A loop phenylalanine, flanked by a leucine and a methionine, is the landmark of this site on a carrier domain-containing protein from Rhodobacterales. Several aspartates lie nearby, so the surface offers a binder both hydrophobic contact and negative charge. The binder is a 124-residue nanobody, numbered sequentially along its chain. Every structure and outcome here is computed, and none has been measured.

Target sequence: MSFHFDTIRTDVAQALFMAPDDIGMEDNLGDLGLDSMRIMTLVLGWQDKGLTANFLSFAEDQTLAAWKAAFDAQQTNDA

Starting nanobody: QVQLQQSGGGLVQAGGSLRLSCAASGRTDAILRVGWFRQAPGKEREFVGGIARRIGRTTYADSVRGRFTISRDDAKATVYLQMNSLKPEDTAVYYCATLLDRALIGIDGDAVIWGQGTQVTVSS

This is the structural model for those sequences.
């Protein structure tokens, strides 16, 4: 295992042609270019690495802040 | 539906400068971001920097920050990479790429379009 939120940030940065530290936590990722098909592909890959949240957790609010909240919530609720 | 034409590469002495160009044609209104990448022999392609088309915000890899500058000319649909203080380790094939808005190009279109690449060689 080694799936951390930093993996999400890095994968999003690669998809967006950005350095990871330059993506703001409140930036709208769709406005930056991360369409729903690319989000679905990323989420499927993260689920293969251990993410338990489903795609809907990432589809409704497309900011790193919201995605971190969803990521943290699934960590807390894992038994 | 979007085509990219690169220019501006070549051979330069260490400490010198070059400017690369990436001119887009076709559905240029679909471009959300333009990125620059490079690939040296025997290495994986690495991100160099990028620019958001609408707001002009730039981002750079740490290895080039402070030496490279990305700019744009919206009238010509062209993005530039100004490379200053060049080092031999900057030697690579440089590619520009665009990230396209699927709302404008459709689900079946490729969201990423790559330029043909241009060689930059920095001699010591």
């Amino acid at each position: 295992m080694s799936f951390h939120f930093d993996t999400i940030r890095t994968d999003v940065a690669q998809a967006l042609f950005m350095a990871p530290d330059d993506i703001g936590m409140e930036d709208n990722l769709g406005d930056l270019g991360l369409d729903s098909m690319r989000i679905m592909t990323l989420v499927l890959g993260w689920q293969d690495k251990g993410l338990t949240a489903n795609f809907l957790s990432f589809a409704e609010d497309q900011t790193l802040a919201a995605w971190k909240a969803a990521f943290d919530a699934q960590q807390t609720n894992d038994a | 539906q979007v085509q990219l034409q690169q220019s501006g590469g070549g051979l330069v002495q260490a400490g010198g400068s070059l400017r690369l160009s990436c001119a887009a044609s076709g559905r240029t209104d679909a471009i959300l971001r333009v990125g620059w990448f490079r690939q040296a022999p025997g290495k994986e392609r690495e991100f160099v920097g990028g620019i958001a088309r609408r707001i002009g915000r730039t981002t750079y890899a740490d290895s080039v920050r402070g030496r490279f500058t990305i700019s744009r000319d919206d009238a010509k649909a062209t993005v530039y990479l100004q490379m200053n203080s060049l080092k031999p380790e900057d030697t690579a094939v440089y590619y520009c790429a665009t990230l396209l808005d699927r709302a404008l190009i459709g689900i079946d279109g490729d969201a990423v379009i790559w330029g043909q690449g241009t060689q930059v060689t920095v001699s010591s």

At the outset, the nanobody's F37, F47, A97, L99 and V112 gather around target F17. Its R57, T59 and R65 meet target D22, with R57 also reaching D27. In CDR1, binder L32 and R33 touch target G33 and the L16–M18 stretch, respectively, while in CDR3, R102 and I107 meet target D35 and M37. Each round is compared with the parent sequence, meaning the best design up to that point.

Round 1 pairs G35K in CDR1 with T59E in CDR2, and interaction with the target is predicted to be disfavoured. In the parent, binder G35 only grazes target F17, while T59 rests against target M18 and D22 and hydrogen-bonds to D22 and the A19 backbone. The variant has no reliable pose. A glutamate could repel D22, and a lysine could crowd F17, but the two effects cannot be separated. Neither swap is kept.

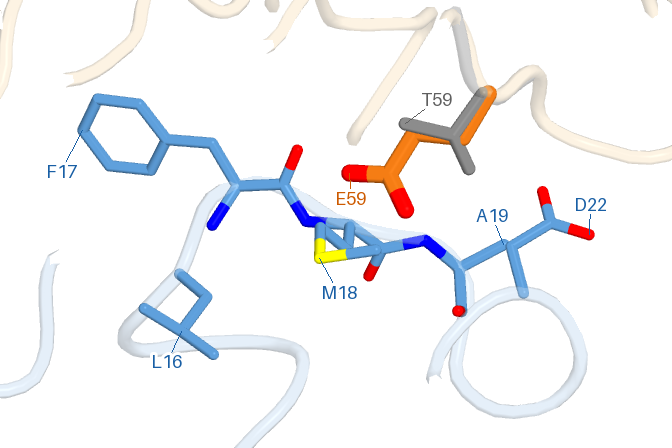
T59E is laid onto the parent's pose near target M18, A19 and D22, with the old side chain gray, the new one orange and target residues blue. Only one of the repeated predictions is pictured each time, with dashes for its possible hydrogen bonds; the text follows the consensus of the predictions, so the two can differ.

In round 2, the R33L variant's modelled grip on the target is looser than before. Binder R33 hydrogen-bonds to the backbone of target L16 and leans on M18. Leucine cannot offer that bond, but with no dependable pose it is unclear whether the missing bond or the new shape is responsible. The parent sequence stands.

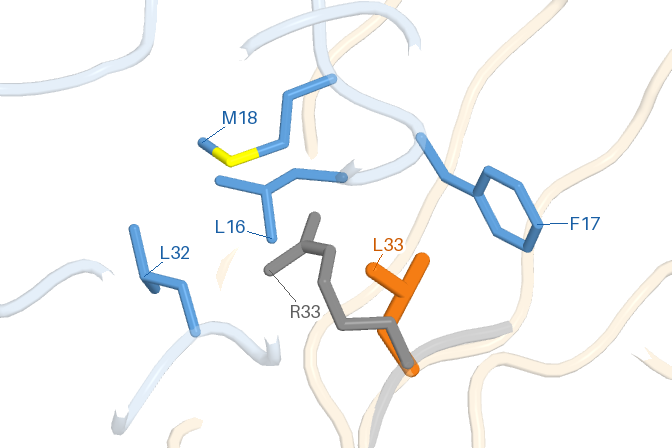
R33L is overlaid on the parent's pose beside target L16, F17 and M18.

If the binder takes on R33Y and G35I in round 3, its engagement is expected to be impaired. A rigid ring replaces the flexible arginine that reaches target L16, and a branched side chain replaces the glycine beside target F17. No convincing complex emerges. Crowding at either position is plausible, and both swaps are dropped.

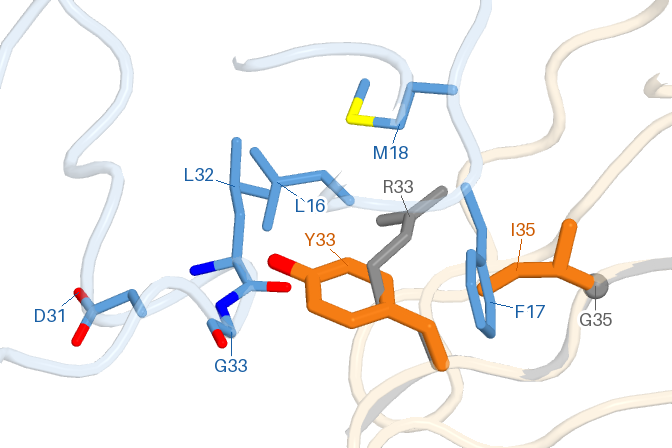
R33Y and G35I are placed on the parent's pose near target L16, F17, M18 and L32.

Round 4 brings A97K and R102F to CDR3, and the prediction is that interaction is favoured. Binder K97 touches target F17 as the alanine did, presumably through the hydrocarbon part of its side chain. Position 102 gives up its salt bridge to target D35, instead bonding to D35 through its backbone and laying its ring against target M37, a good nonpolar partner.

Elsewhere, binder R33 and A52 reach target L32, and binder L32 reaches target D35. Binder F47 and T59 lose touch with target M18, and F47 also leaves A19. The gain belongs to the pair, which enters the parent sequence.

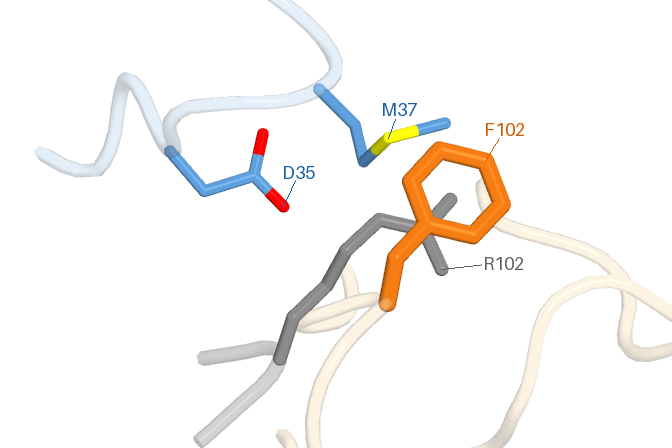
R102F is shown with target D35 and M37.

With L99F in round 5, the computed grip is looser than before. Binder L99 in CDR3 touches target L16, F17 and R38, and phenylalanine retains F17 and R38 but loses L16. Contacts also shift around binder R57 and T59, suggesting that the larger ring nudges the whole pose. Leucine stays.

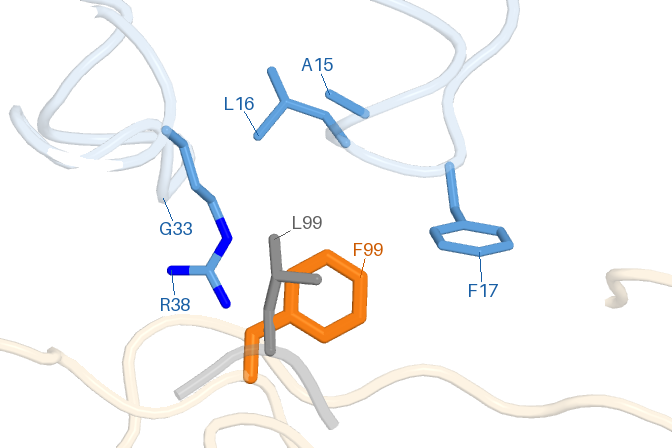
L99F is shown among target L16, F17 and R38.

Round 6 combines K97M with L99W, and the binder's engagement is predicted to be impaired. Both positions touch target F17 in the parent, and the variant settles into no trustworthy pose. Methionine and tryptophan might seem natural partners for an aromatic ring, but the bulky indole may not fit between target L16, F17 and R38. The loss of lysine could also matter. Both are set aside.

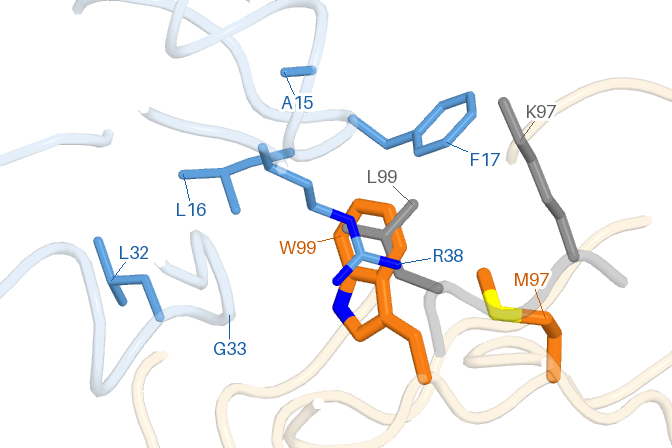
L99W and K97M appear near target L16, F17 and R38.

Under round 7's R57L, interaction is expected to be disfavoured. Binder R57 in CDR2 forms a salt bridge with target D27 and a hydrogen bond to the D22 backbone. A leucine side chain can do neither, and the variant lacks a reliable pose. This acidic corner probably calls for a positively charged donor, and the swap is not retained.

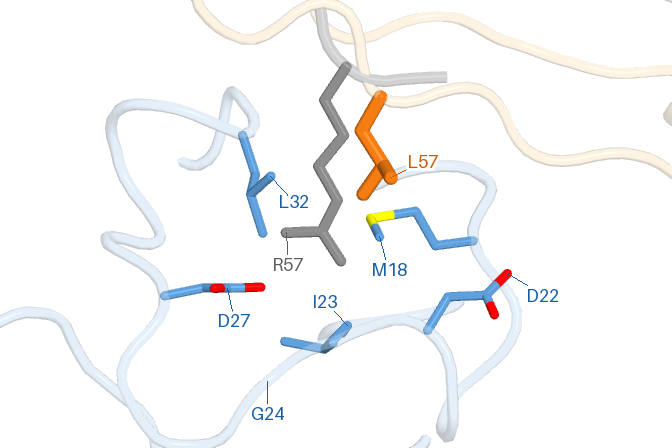
R57L is shown near target D22 and D27.

Round 8 tries R57K, and the predicted grip is tighter than before. Lysine preserves the salt bridge to target D27 and the bond to the D22 backbone, and adds close contact with target D27 and L32. Binder F47 and T59 regain target M18, and T59 bonds to the A19 backbone, although binder L32 slips off target D35. The slimmer cation seems to provide the same charge with a better fit. K57 joins the parent sequence.

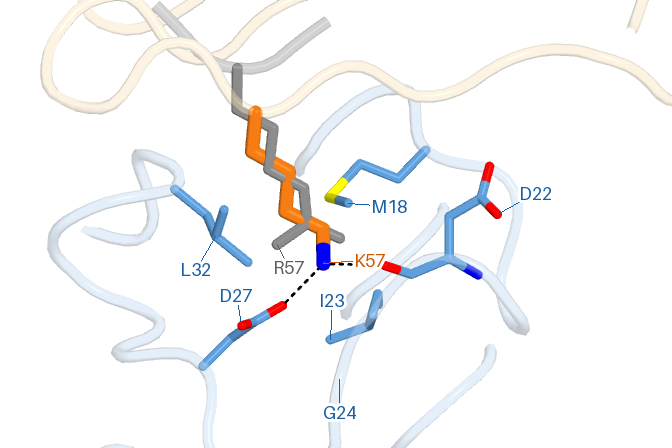
R57K is shown with target D22, D27 and L32.

If the binder takes on L99T in round 9, its modelled engagement is severely impaired. Leucine at this stage touches target F17 and R38, whereas threonine leaves F17 and only brushes R38. CDR1 picks up contacts with target G33 and D35, but binder F47 loses target M18, and hydrogen bonds from T59 and Y60 to target A19 and D22 disappear. A polar side chain that branches close to the backbone may sit badly beside F17. The parent is unchanged.

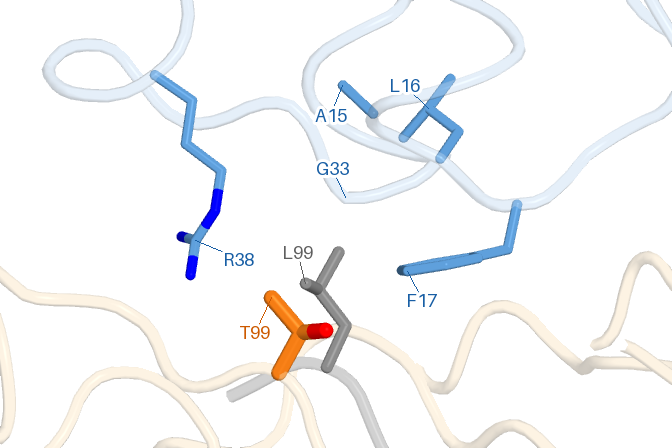
L99T is shown near target F17 and R38.

Round 10 puts L32A and G35Q into CDR1, and interaction is predicted to be strongly disfavoured. Binder L32 lies against target G33, where the lack of a side chain allows a close approach to the backbone. Alanine may be too short to cover it, and glutamine adds polar bulk where binder G35 skims target F17. With no credible pose, neither can be singled out, and neither is kept.

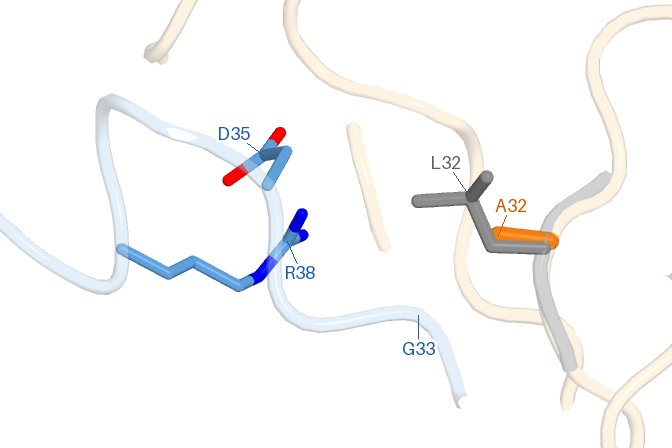
L32A is superimposed on the parent's pose near target G33, D35 and R38.

With A52I and L99Y in round 11, the expected grip is far looser than before. Binder A52 in CDR2 already touches target L32, and binder L99 already touches target F17 and R38. Both swaps enlarge a side chain that is in contact, so crowding is a reasonable guess, though there is no reliable structure to confirm it. The pair is discarded.

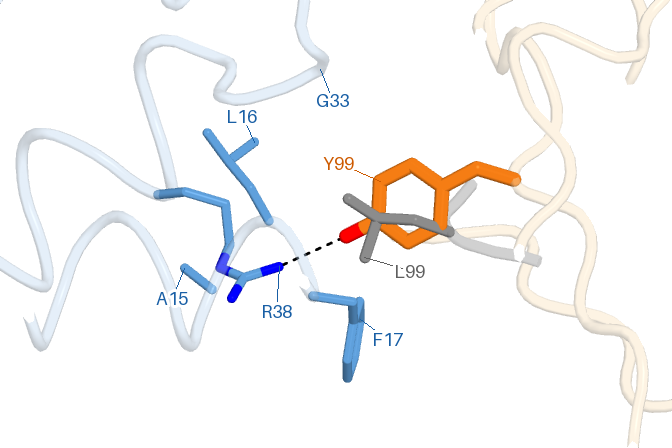
L99Y appears beside target L16, F17 and R38.

If the binder takes on T59S in round 12, its engagement is predicted to be enhanced. Serine keeps the threonine's contacts with target M18 and D22, including the hydrogen bonds to D22 and the A19 backbone. The contacts therefore do not explain the gain, though shedding a methyl group may let the hydroxyl settle more comfortably. S59 is carried forward.

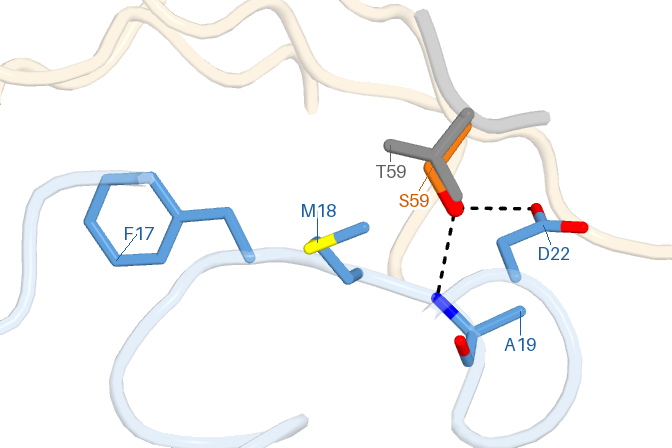
T59S is shown with target M18, A19 and D22.

Under F102I in round 13, computed interaction is essentially unaffected. Binder F102 now touches target M37 and R38, and isoleucine keeps R38 while losing M37. The hydrogen bond to target D35 survives, since it comes from the binder's backbone. An aromatic ring appears to be optional here, but with nothing gained the parent keeps phenylalanine.

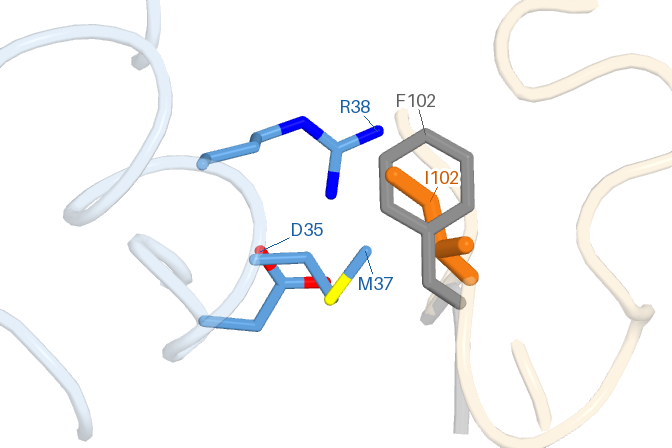
F102I is shown against target D35, M37 and R38.

Round 14 tests R33W, and the modelled grip is much looser than before. Binder R33 by now bonds to the backbones of target L16 and L32 and lies against both residues and M18. The tryptophan variant yields no dependable pose, perhaps because a broad, rigid ring cannot fit where the arginine threads between them. It is not adopted.

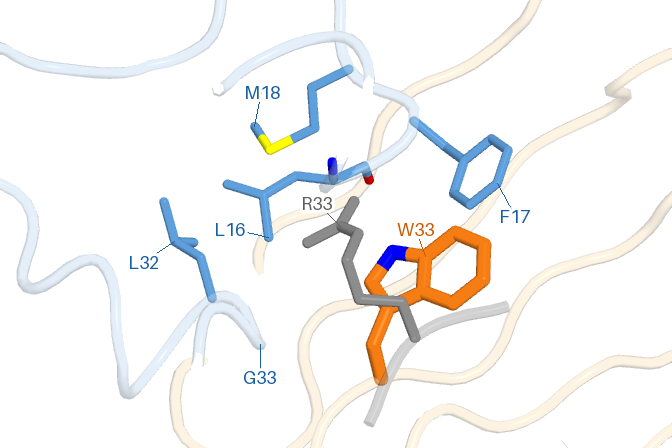
R33W is shown among target L16, M18 and L32.

If the binder takes on L32R and S59V in round 15, its engagement is expected to be badly impaired. Binder R32 still touches target G33, as leucine did. Valine has no hydroxyl, so position 59 loses its bonds to target A19 and D22 and scarcely reaches M18 or D22. Binder K57 also loses its bond to the D22 backbone and its contact with target L32, and F47 leaves M18. These losses point toward the valine, although the arginine may contribute. Both are dropped.

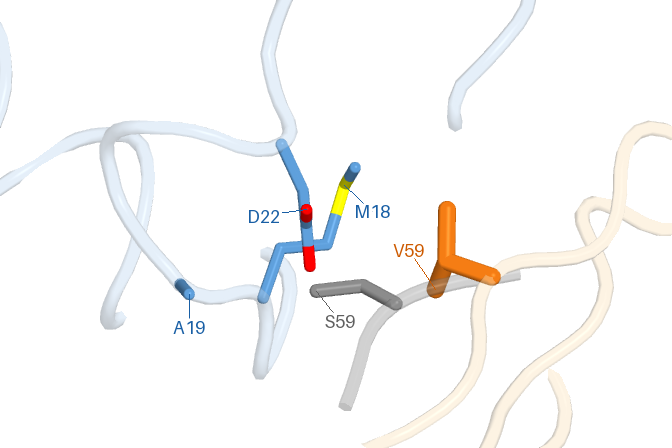
S59V is shown near target M18, A19 and D22.

Round 16 joins A52W with D101K, and the prediction is that interaction is strongly disfavoured. Binder D101 in CDR3 sits near the like-charged target D35, so lysine looks electrostatically attractive. Tryptophan, however, is a very large replacement for the alanine touching target L32. No reliable pose results, and a possible clash at 52 leaves the value of the charge reversal unknown. The parent sequence stands.

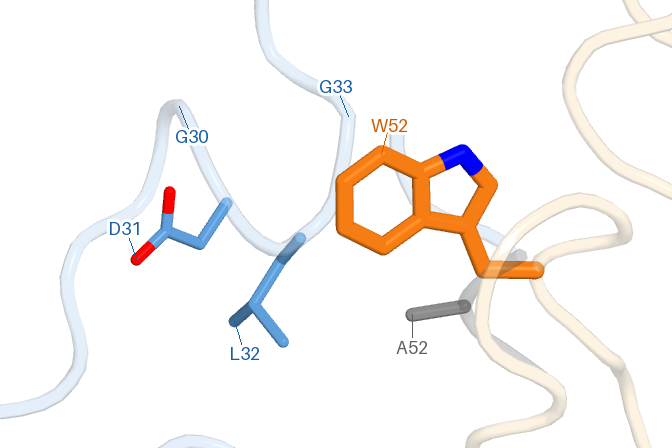
A52W appears near target D31, L32 and G33.

Round 17 returns to L99F, now alongside K57 and S59, and the predicted grip is looser than before. This time phenylalanine keeps the leucine's contacts with target F17 and R38 and adds L16. The contacts do not account for the decline, and touching more of the target evidently need not mean fitting it better. The swap is left out.

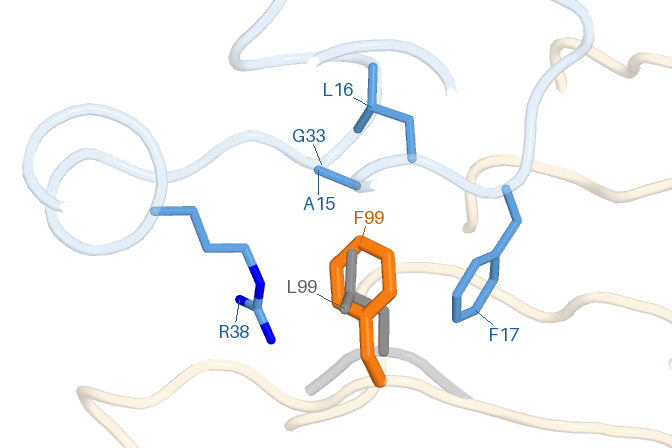
L99F is shown with target L16, F17 and R38.

If the binder takes on L99A and I105T in round 18, its computed engagement is enhanced. Alanine stays against target F17 while releasing R38, and CDR3 position 105 has no consistent target contact with either side chain. Binder R33 gains a bond to the F17 backbone and contact with target G33, though it no longer rests on target L32. A small nonpolar residue at 99 may let the surfaces settle together, but an indirect effect of T105 cannot be excluded. Both enter the parent sequence.

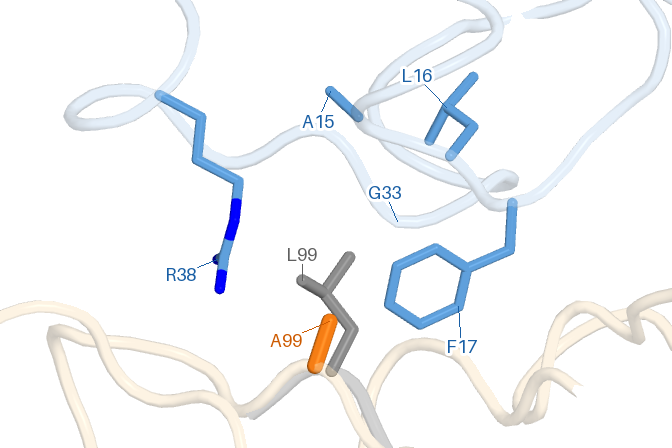
L99A is shown near target F17 and R38.

Under R33V and I107F in round 19, interaction is predicted to be favoured. Valine gives up the arginine's bonds to the backbones of target L16, F17 and L32, along with contact at M18 and G33, and simply nestles against L16 and F17. In CDR3, I107 has drifted out of steady contact, and phenylalanine restores the link to target M37. The arginine's bonds are thus dispensable in this setting, but the ring at 107 could be complementing the valine or compensating for it. Both swaps are kept.

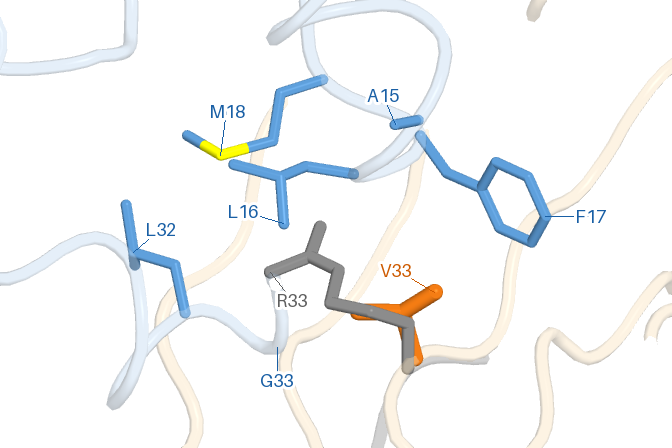
R33V is shown beside target L16, F17 and M18.

This variant is the best design overall, with a confidently modelled interface and predicted binding far better than the starting nanobody's. It carries R33V, R57K, T59S, A97K, L99A, R102F, I105T and I107F.

Final nanobody: QVQLQQSGGGLVQAGGSLRLSCAASGRTDAILVVGWFRQAPGKEREFVGGIARRIGKTSYADSVRGRFTISRDDAKATVYLQMNSLKPEDTAVYYCKTALDFALTGFDGDAVIWGQGTQVTVSS

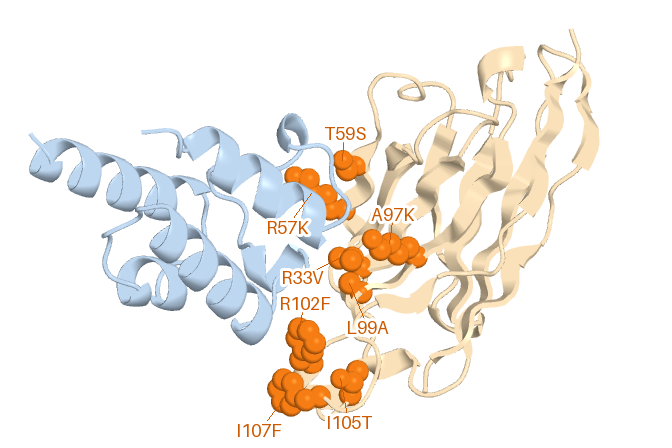
The whole final complex has the target in pale blue, the binder in pale orange and the side chains that differ from the start as orange spheres.

The predictions favour a close, uncrowded enclosure for target F17, formed by binder V33, F37, F47, K97 and A99. Position 99 fares best as alanine, introduced together with T105. Aromatics there do worse than leucine, and so does threonine, so small size alone is not enough. At 33, compact valine does well in the company of F107, whereas variants with leucine, tyrosine or tryptophan fall back in earlier backgrounds. Binder G35 and A52 are safest left small, though their replacements are only seen in pairs.

On the acidic side, the predictions favour a cation at binder 57 for target D27, with lysine ahead of arginine, and a small hydroxyl at 59 for target A19 and D22, with serine ahead of threonine. These two preferences rest on single swaps and are the clearest. Leucine at 57 is one to avoid, and valine or glutamate at 59 is suspect. In the final model, binder R54 and R65 add salt bridges to target D31 and D22.

Around target M37 and R38, the favoured combination is hydrophobic side chains at binder 102 and 107 with backbone hydrogen bonds from CDR3 to target D35 and R38. The starting salt bridge to D35 can be spared, and the like-charge pairing of binder D101 with D35 remains an open question. Overall, the models favour modest side chains near F17, charge and hydrogen bonding at D22 and D27, and added aromatic bulk reserved for the M37 edge.